# Antibody replacements at the surface of an Alba-like protein

The starting design was an antibody Fv that sat across a helical face of the Alba-like DNA/RNA-binding protein from Fervidicoccus fontis. All structures were computed, and the binding outcomes were predictions from those models rather than measurements.

Target: MSEQLAETIIVSNKDVSEYALRVIVALRNITENEVVVIKGRGDFIEKAIDVYNEVKARMGDSIKLVSVNIGTEKAGRRYFPTIEIKLTYSA

Starting design: VH: DVKLVESGGGLVKLGGSLKLSCAASGFTSGGDLLSWVRQTPEKRLELVATILADPGLTYHPDTMKGRFTISRDNAKNTLYLQMSSLKSEDTALYYCARYWVWGGKFSSYWGQGTTLTVSS VL: DVVMTQTPLSLPVSLGDPASISCRSSQSLLFGRGNNYLHWYLQKPGQSPKLLIYKASNRASGVPDKFSGSGSGTDFTLKISRVEAEDQGVYFCSQNRDVDITFGGGTKLEIK

The predicted pose of the binder on its target:
Amino acid sequence: MSEQLAETIIVSNKDVSEYALRVIVALRNITENEVVVIKGRGDFIEKAIDVYNEVKARMGDSIKLVSVNIGTEKAGRRYFPTIEIKLTYSA
Amino acid sequence: DVKLVESGGGLVKLGGSLKLSCAASGFTSGGDLLSWVRQTPEKRLELVATILADPGLTYHPDTMKGRFTISRDNAKNTLYLQMSSLKSEDTALYYCARYWVWGGKFSSYWGQGTTLTVSS
Amino acid sequence: DVVMTQTPLSLPVSLGDPASISCRSSQSLLFGRGNNYLHWYLQKPGQSPKLLIYKASNRASGVPDKFSGSGSGTDFTLKISRVEAEDQGVYFCSQNRDVDITFGGGTKLEIK
Repeated sequence: MSEQLAETIIVSNKDVSEYALRVIVALRNITENEVVVIKGRGDFIEKAIDVYNEVKARMGDSIKLVSVNIGTEKAGRRYFPTIEIKLTYSA
Repeated sequence: DVKLVESGGGLVKLGGSLKLSCAASGFTSGGDLLSWVRQTPEKRLELVATILADPGLTYHPDTMKGRFTISRDNAKNTLYLQMSSLKSEDTALYYCARYWVWGGKFSSYWGQGTTLTVSS
Repeated sequence: DVVMTQTPLSLPVSLGDPASISCRSSQSLLFGRGNNYLHWYLQKPGQSPKLLIYKASNRASGVPDKFSGSGSGTDFTLKISRVEAEDQGVYFCSQNRDVDITFGGGTKLEIK
């Protein structure tokens, strides 16, 4: 069975702790073969990693890092670097 | 097997402060979302705040930020709501609620509530 | 800010008749592969809300099969196949697709 995207949390101006809570709630809502993605764009890439680290610190072995994808996204006439951190719940 | 008992409600003047408590029994720590939800005199239900029990991460709707703070004492298994700068629209029945979300399942249990009346 | 709109606000029903309550959300409540995070509660007079239906169509423990939920995305329905006196109260829909939880305005069901 291929994995299915359940939710993407796009990191921007809110606190790391609020995004971490959103990710944890999403992870508890998923079913088999579903994943949650933490996405950071441009200036928010570092913060997306901070959110992942907070989620990992809180949940430990209950989560599994599926993949980290580095890329580029076009928004209008501009290109922005991106990070997508894919997680699932392993419990 | 889960019991939630709210307390600390009462009559408070405009601009005053009050701290609500919710004593919990039968909880397992870790997975629970614990919330304060209020019911206005018009019977509308509104989220006031949520805390994830184990990591202690909190959420407050924008309308509640700055005036209301949710917290938990793990040793006493007690949930708190600190309220300040109280307004007449804060008059409501305040429930403590537990939401269990695990593996796609959902459950919800609410206490009996404690009443706050804000008077001029 | 997900707004939940519930209709009707008042629902008088004859004993033994079916009842139907509608709930619409301002945003899709779909999460993952067909899981809709829309829940139904019943609040009987003098009591706190009790969960009836979770994730649009799943009955909570101990809820009789006369209660059924359906719908997806933004449009949801609660049906009661045969109304009894003990079913009286206010029915609320609620969403928790995200960390924010919002509620419909309620539907008061009464035996006429």

Binder residues are labeled heavy or light and numbered sequentially along each chain. Heavy L33, L52 and L57 and light V99 covered a hydrophobic patch around target L21, I24 and V25. Heavy K65, light R97 and light D98 formed salt bridges with target E18, E7 and R22, respectively, while light CDR1 reached the adjoining loops.

## 1. Light F31H and R33K

In CDR1, light F31 lay against target A6, E7, A26, N29 and I30. Light R33 touched target Q4 and hydrogen-bonded with E32 and E34. Were the binder to take on both replacements, the predicted result would be a loss of binding, so neither was kept. Both new residues only grazed the target, suggesting a loosened loop.

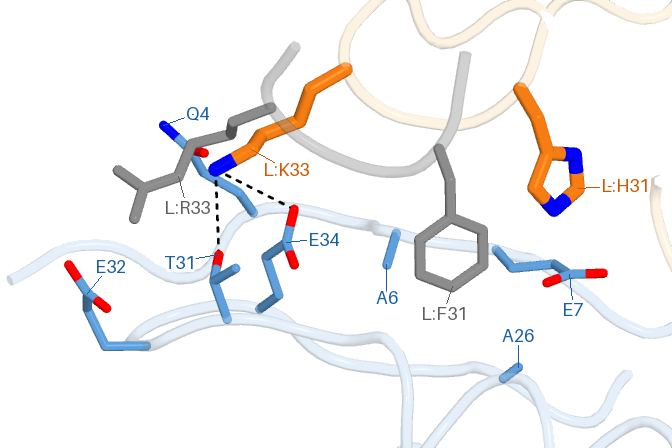
Light F31H and R33K near target A6, E7, E32 and E34, with old side chains gray, new ones orange and target residues blue. These views use one predicted model apiece and draw its polar contacts as dashes; the text goes by what most predictions agree on, which may be fewer bonds.

## 2. Heavy D32N

Heavy D32, in CDR1, had no stable target contact. When introduced, D32N had little effect on predicted binding and was not retained. The asparagine only brushed target R28, so the charge here probably mattered little.

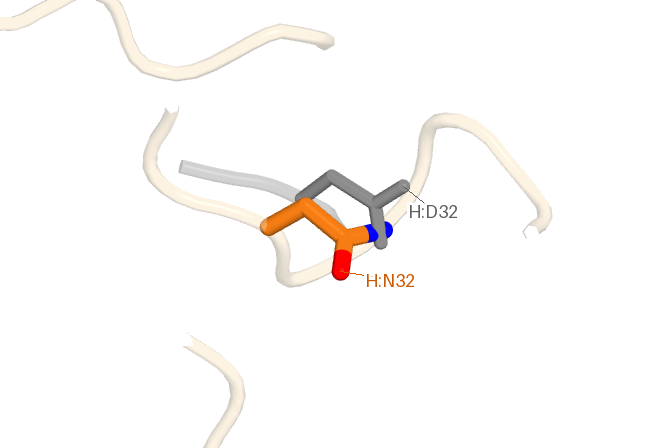
Heavy D32N, with no target residue close enough to be drawn.

## 3. Light F31H

This round changed only light F31, the ring spanning target A6, E7, A26, N29 and I30. Should F31H be adopted alone, the target was expected to be held more weakly, and the parent sequence stood. The histidine could not be placed reliably. In these surroundings, the smaller, more polar ring may have replaced the phenylalanine's packing poorly.

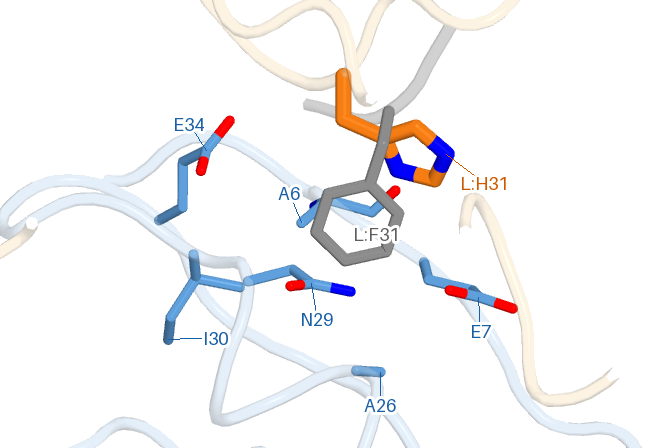
Light F31H with target A6, E7, A26, N29 and I30.

## 4. Heavy L57S

Heavy L57, in CDR2, rested against target A20, L21 and R58. Per the model, binding after L57S moved sharply downward, and the replacement was discarded. The serine's placement was uncertain, but so short and polar a side chain probably left the hydrophobic patch uncovered.

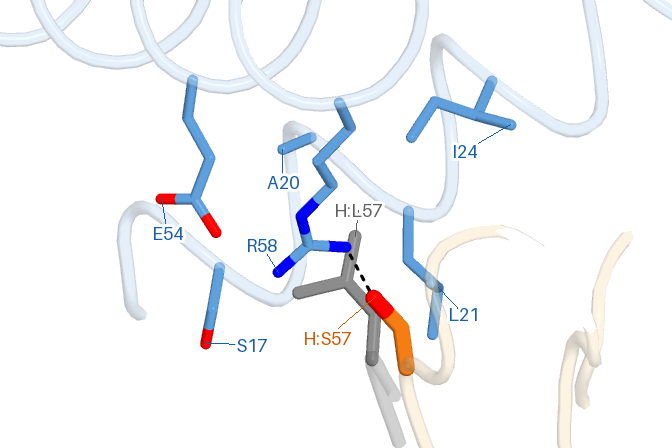
Heavy L57S with target A20, L21, I24 and R58.

## 5. Heavy V101I with light F31H and Y37L

Heavy V101, in CDR3, skimmed target R28 and N29. Light Y37, in CDR1, leaned on target N29, which light F31 also touched. The three replacements were modeled together and appeared to enhance binding, giving a new parent sequence.

Heavy I101 packed against target R28 and N29, and light L37 kept the N29 contact. Light H31 retained the phenylalanine's contacts and added hydrogen bonds to target E7 and the A26 backbone. Light G32 gained a backbone bond to target A6, although heavy K65 lost its salt bridge and light V99 left target V25. Given round 3, the histidine apparently depended on one or both accompanying changes.

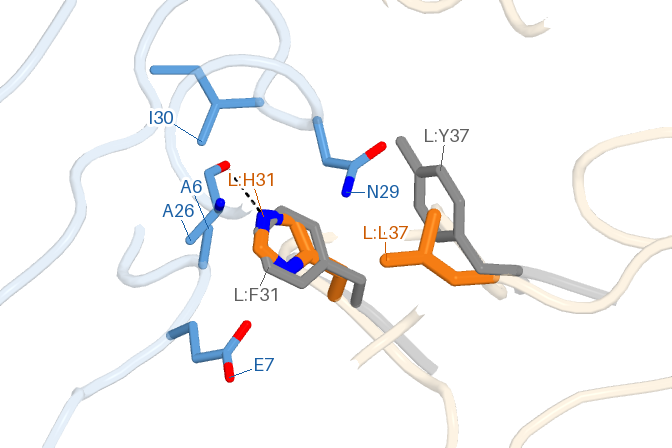
Light F31H and Y37L with target A6, E7, A26, N29 and I30.

## 6. Heavy P55A and W102G

In this parent sequence, heavy P55 in CDR2 had no stable contact, and heavy W102 in CDR3 lay against target Y89. Making both replacements was predicted to improve binding, and both were carried forward. Heavy A55 met target R58 through packing and a backbone hydrogen bond, while heavy G102 only grazed target R28. The Y89 contact thus seemed dispensable, although neither change could be credited separately.

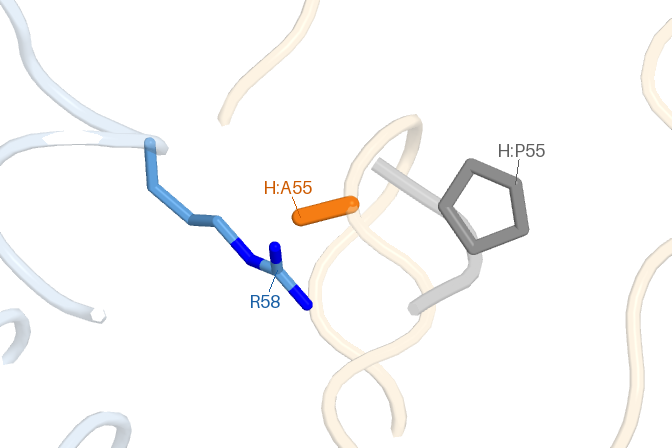
Heavy P55A with target R58.

## 7. Light R33K

Light R33 packed against and hydrogen-bonded to target Q4, and its backbone bonded to target E34. Introducing R33K left predicted binding about the same, so arginine stayed. Lysine kept the packing and the backbone bond, suggesting that either long, basic side chain suited the site.

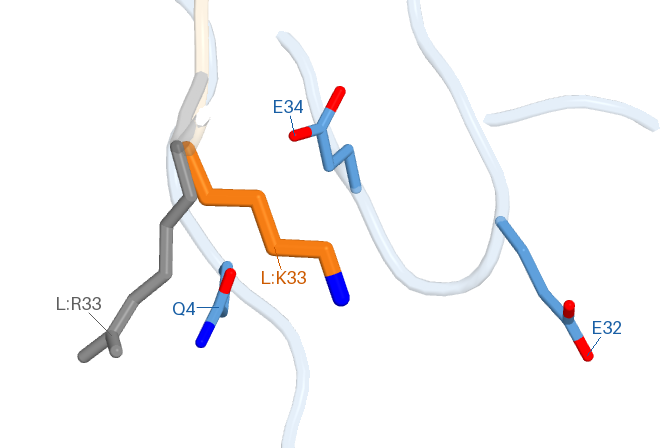
Light R33K with target Q4, E32 and E34.

## 8. Heavy L33Y, A55P and G102M

Heavy L33 in CDR1 covered target V25, heavy A55 engaged target R58, and heavy G102 brushed target R28. With these three replacements, the target was expected to be held more weakly, and none was kept. Heavy Y33 reached both target V25 and R28, heavy P55 preserved the R58 interactions, and heavy M102 reached target Y89. The contacts did not explain the decline.

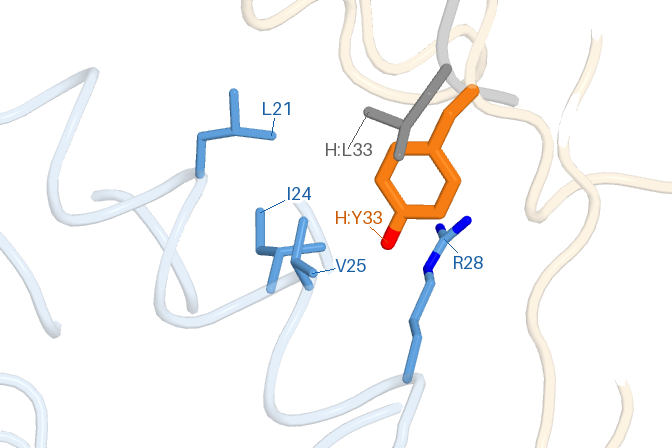
Heavy L33Y with target L21, I24, V25 and R28.

## 9. Heavy G104T

Heavy G104, in CDR3, made no lasting target contact. Per the model, binding after G104T moved upward, and this became the parent sequence. The threonine only grazed target T31, but hydrogen bonds appeared from heavy G103, light R33 and light K55 to target R28, E32 and N29, respectively. Replacing a flexible glycine may have steadied the loop and its neighbors.

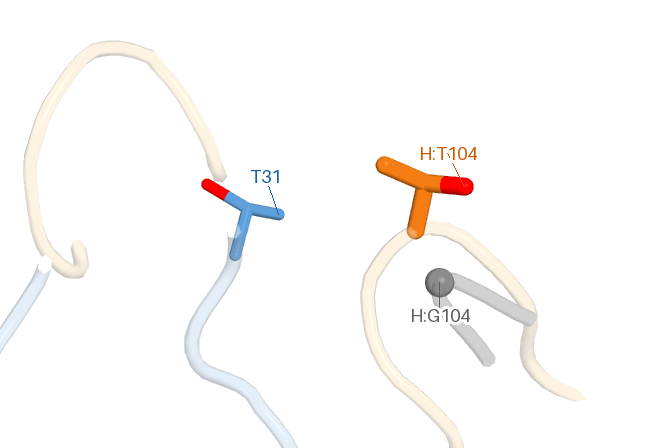
Heavy G104T with target T31.

## 10. Heavy T104V and light D98Y

Heavy T104 skimmed target T31, and light D98 in CDR3 formed a salt bridge with target R22. Modeled together, the replacements appeared to impair binding and were dropped. Valine touched T31 much as threonine had, whereas tyrosine found no stable partner and light H31 lost target I30. Leaving R22 without its charge partner was a plausible cause, though it was not isolated.

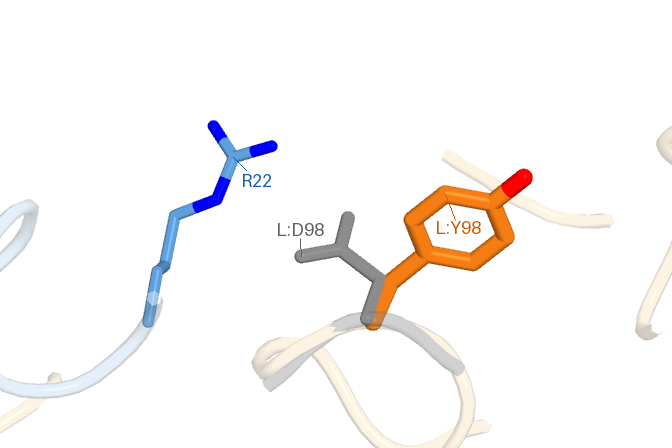
Light D98Y with target R22.

## 11. Light R33K

Light R33 now bonded to the target E32 backbone as well as to Q4 and E34. Were the binder to take on R33K here, the predicted result would be essentially unchanged binding, so the parent sequence stood. Lysine preserved the E32 and E34 bonds and packed against Q4 and E34, which probably offset the lost Q4 hydrogen bond.

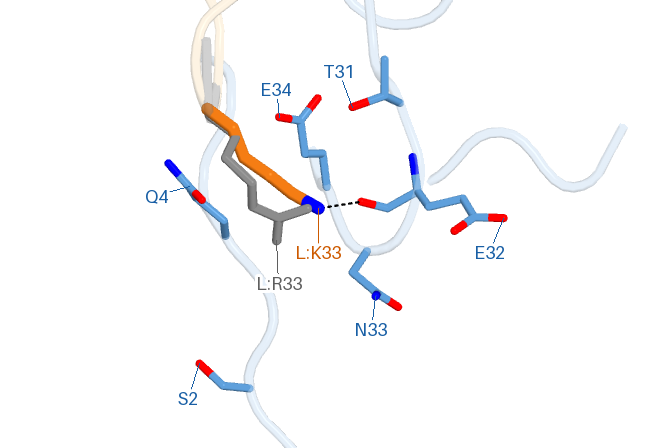
Light R33K with target Q4, E32, N33 and E34.

## 12. Heavy T58I and G102S with light D98S

Heavy T58 in CDR2 grazed target L21, heavy G102 grazed target R28, and light D98 paired with target R22. When introduced together, the replacements had little effect on predicted binding and were not retained. Both heavy positions remained peripheral. Light S98 hydrogen-bonded to R22 while light D100 took over the salt bridge, a likely compensation absent in round 10.

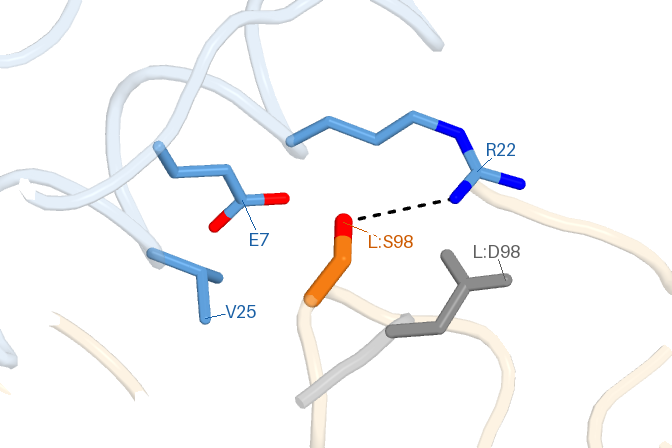
Light D98S with target E7, R22 and V25.

## 13. Heavy G102W and G103Y with light H31W

Heavy G102 brushed target R28, heavy G103 bonded to its backbone, and light H31 hydrogen-bonded to target E7 and A26. Should all three be replaced, the target was expected to be held far more weakly, so the set was discarded.

Heavy W102 reached target Y89, and heavy Y103 kept its backbone bond while touching target T31. Light W31, however, lost the histidine's hydrogen bonds and the target I30 contact, and the bonds from light G32 and K55 disappeared. The combined bulk may have disturbed this polar network.

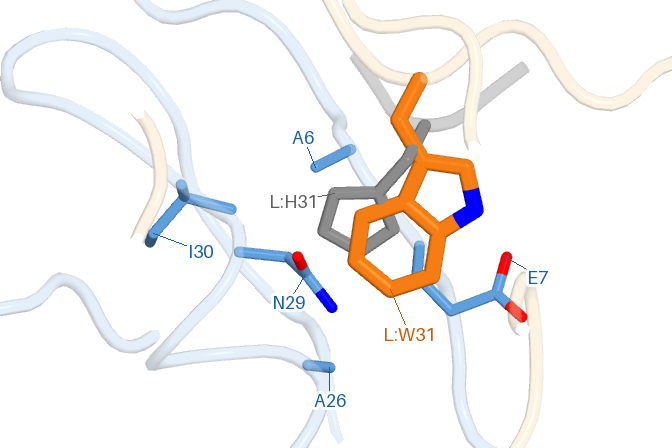
Light H31W with target A6, E7, A26, N29 and I30.

## 14. Heavy L57H and T104A

Heavy L57 lay against target S17, A20, L21 and R58, and heavy T104 skimmed target T31. Per the model, binding after both replacements moved downward, and neither was kept. Alanine still grazed T31. Histidine gained a hydrogen bond to target E54 but lost A20, while heavy A55 and K65 lost their bonds to target R58 and E18. As in round 4, a polar residue seemed a poor substitute for leucine, although T104A may have contributed.

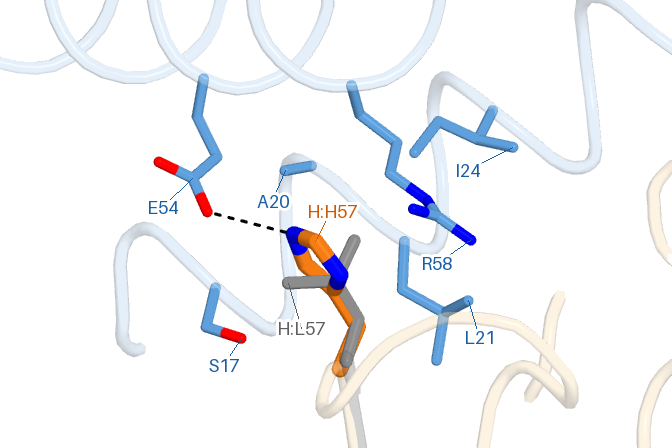
Heavy L57H with target S17, A20, L21, E54 and R58.

## 15. Light D100N

Light D100, in CDR3, had no stable target contact in the parent sequence. The modeled D100N replacement appeared to leave binding largely unaffected and was not adopted. Asparagine also stayed clear of the target, and the charge was probably unnecessary while light D98 paired with target R22.

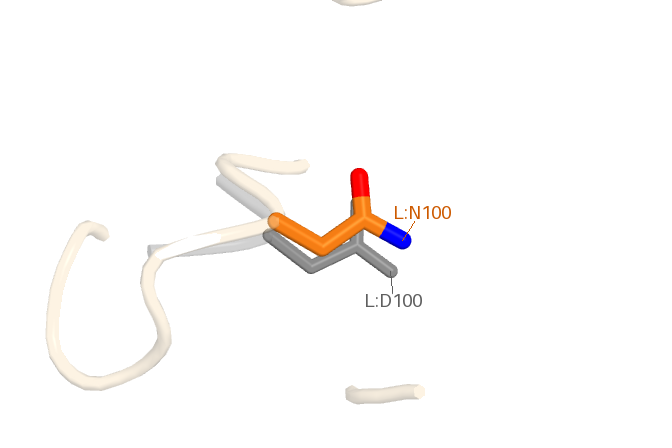
Light D100N, with no target residue close enough to be drawn.

## 16. Heavy L52R and Y59I

In CDR2, heavy L52 covered target L21 and I24, and heavy Y59 rested against target E18. Making both replacements was predicted to cause a large loss of binding, so the parent sequence stood. Isoleucine touched target E18 and L21. Arginine kept the leucine's contacts but brought a positive charge close to target R28, and the heavy K65 salt bridge was lost. Repulsion over a hydrophobic patch was a likely cause, though Y59I was not tested separately.

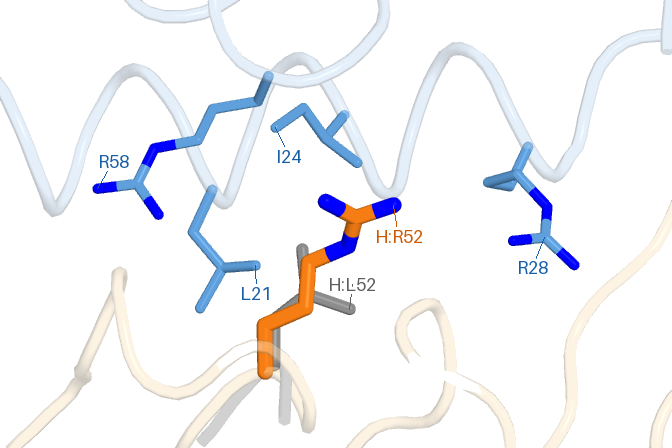
Heavy L52R with target L21, I24, R28 and R58.

## The resulting design

The best design emerged in round 9 and carried heavy P55A, V101I, W102G and G104T with light F31H and Y37L. Its interface was modeled with confidence, and it was predicted to bind far better than the starting design.

Final design: VH: DVKLVESGGGLVKLGGSLKLSCAASGFTSGGDLLSWVRQTPEKRLELVATILADAGLTYHPDTMKGRFTISRDNAKNTLYLQMSSLKSEDTALYYCARYWIGGTKFSSYWGQGTTLTVSS VL: DVVMTQTPLSLPVSLGDPASISCRSSQSLLHGRGNNLLHWYLQKPGQSPKLLIYKASNRASGVPDKFSGSGSGTDFTLKISRVEAEDQGVYFCSQNRDVDITFGGGTKLEIK

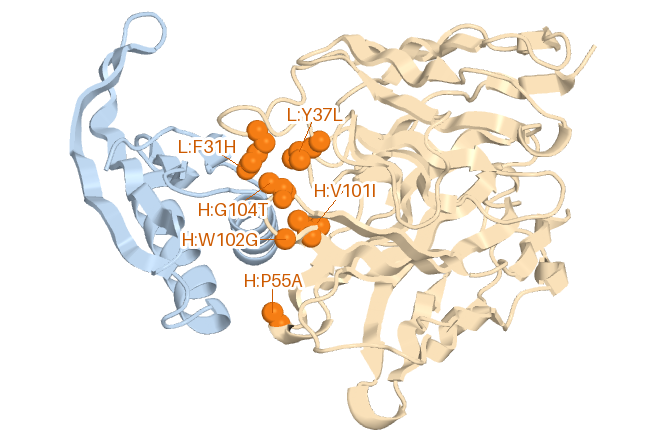
The whole final complex, with the target pale blue, the binder pale orange and side chains that differ from the start as orange spheres.

## What the predictions favored

The predictions favored aliphatic side chains over target A20, L21, I24 and V25, supplied by heavy L33, L52 and L57 and light V99. Complementary charges bordered this patch: heavy D62 and K65 met target K14 and E18, and light R97 and D98 met target E7 and R22.

Around target R28 and N29, the favored combination was isoleucine at heavy 101, glycines at heavy 102 and 103, threonine at heavy 104 and leucine at light 37. Histidine at light 31 supplied packing and hydrogen bonds, but was favored only when heavy I101 and light L37 accompanied it. Light 33 tolerated arginine or lysine.

The models argued against polar residues at heavy 57, positive charge beside target R28, leaving target R22 without an acidic partner, and bulky aromatics introduced together at heavy 102, heavy 103 and light 31. Most of these cautions came from combined replacements and remained inferences.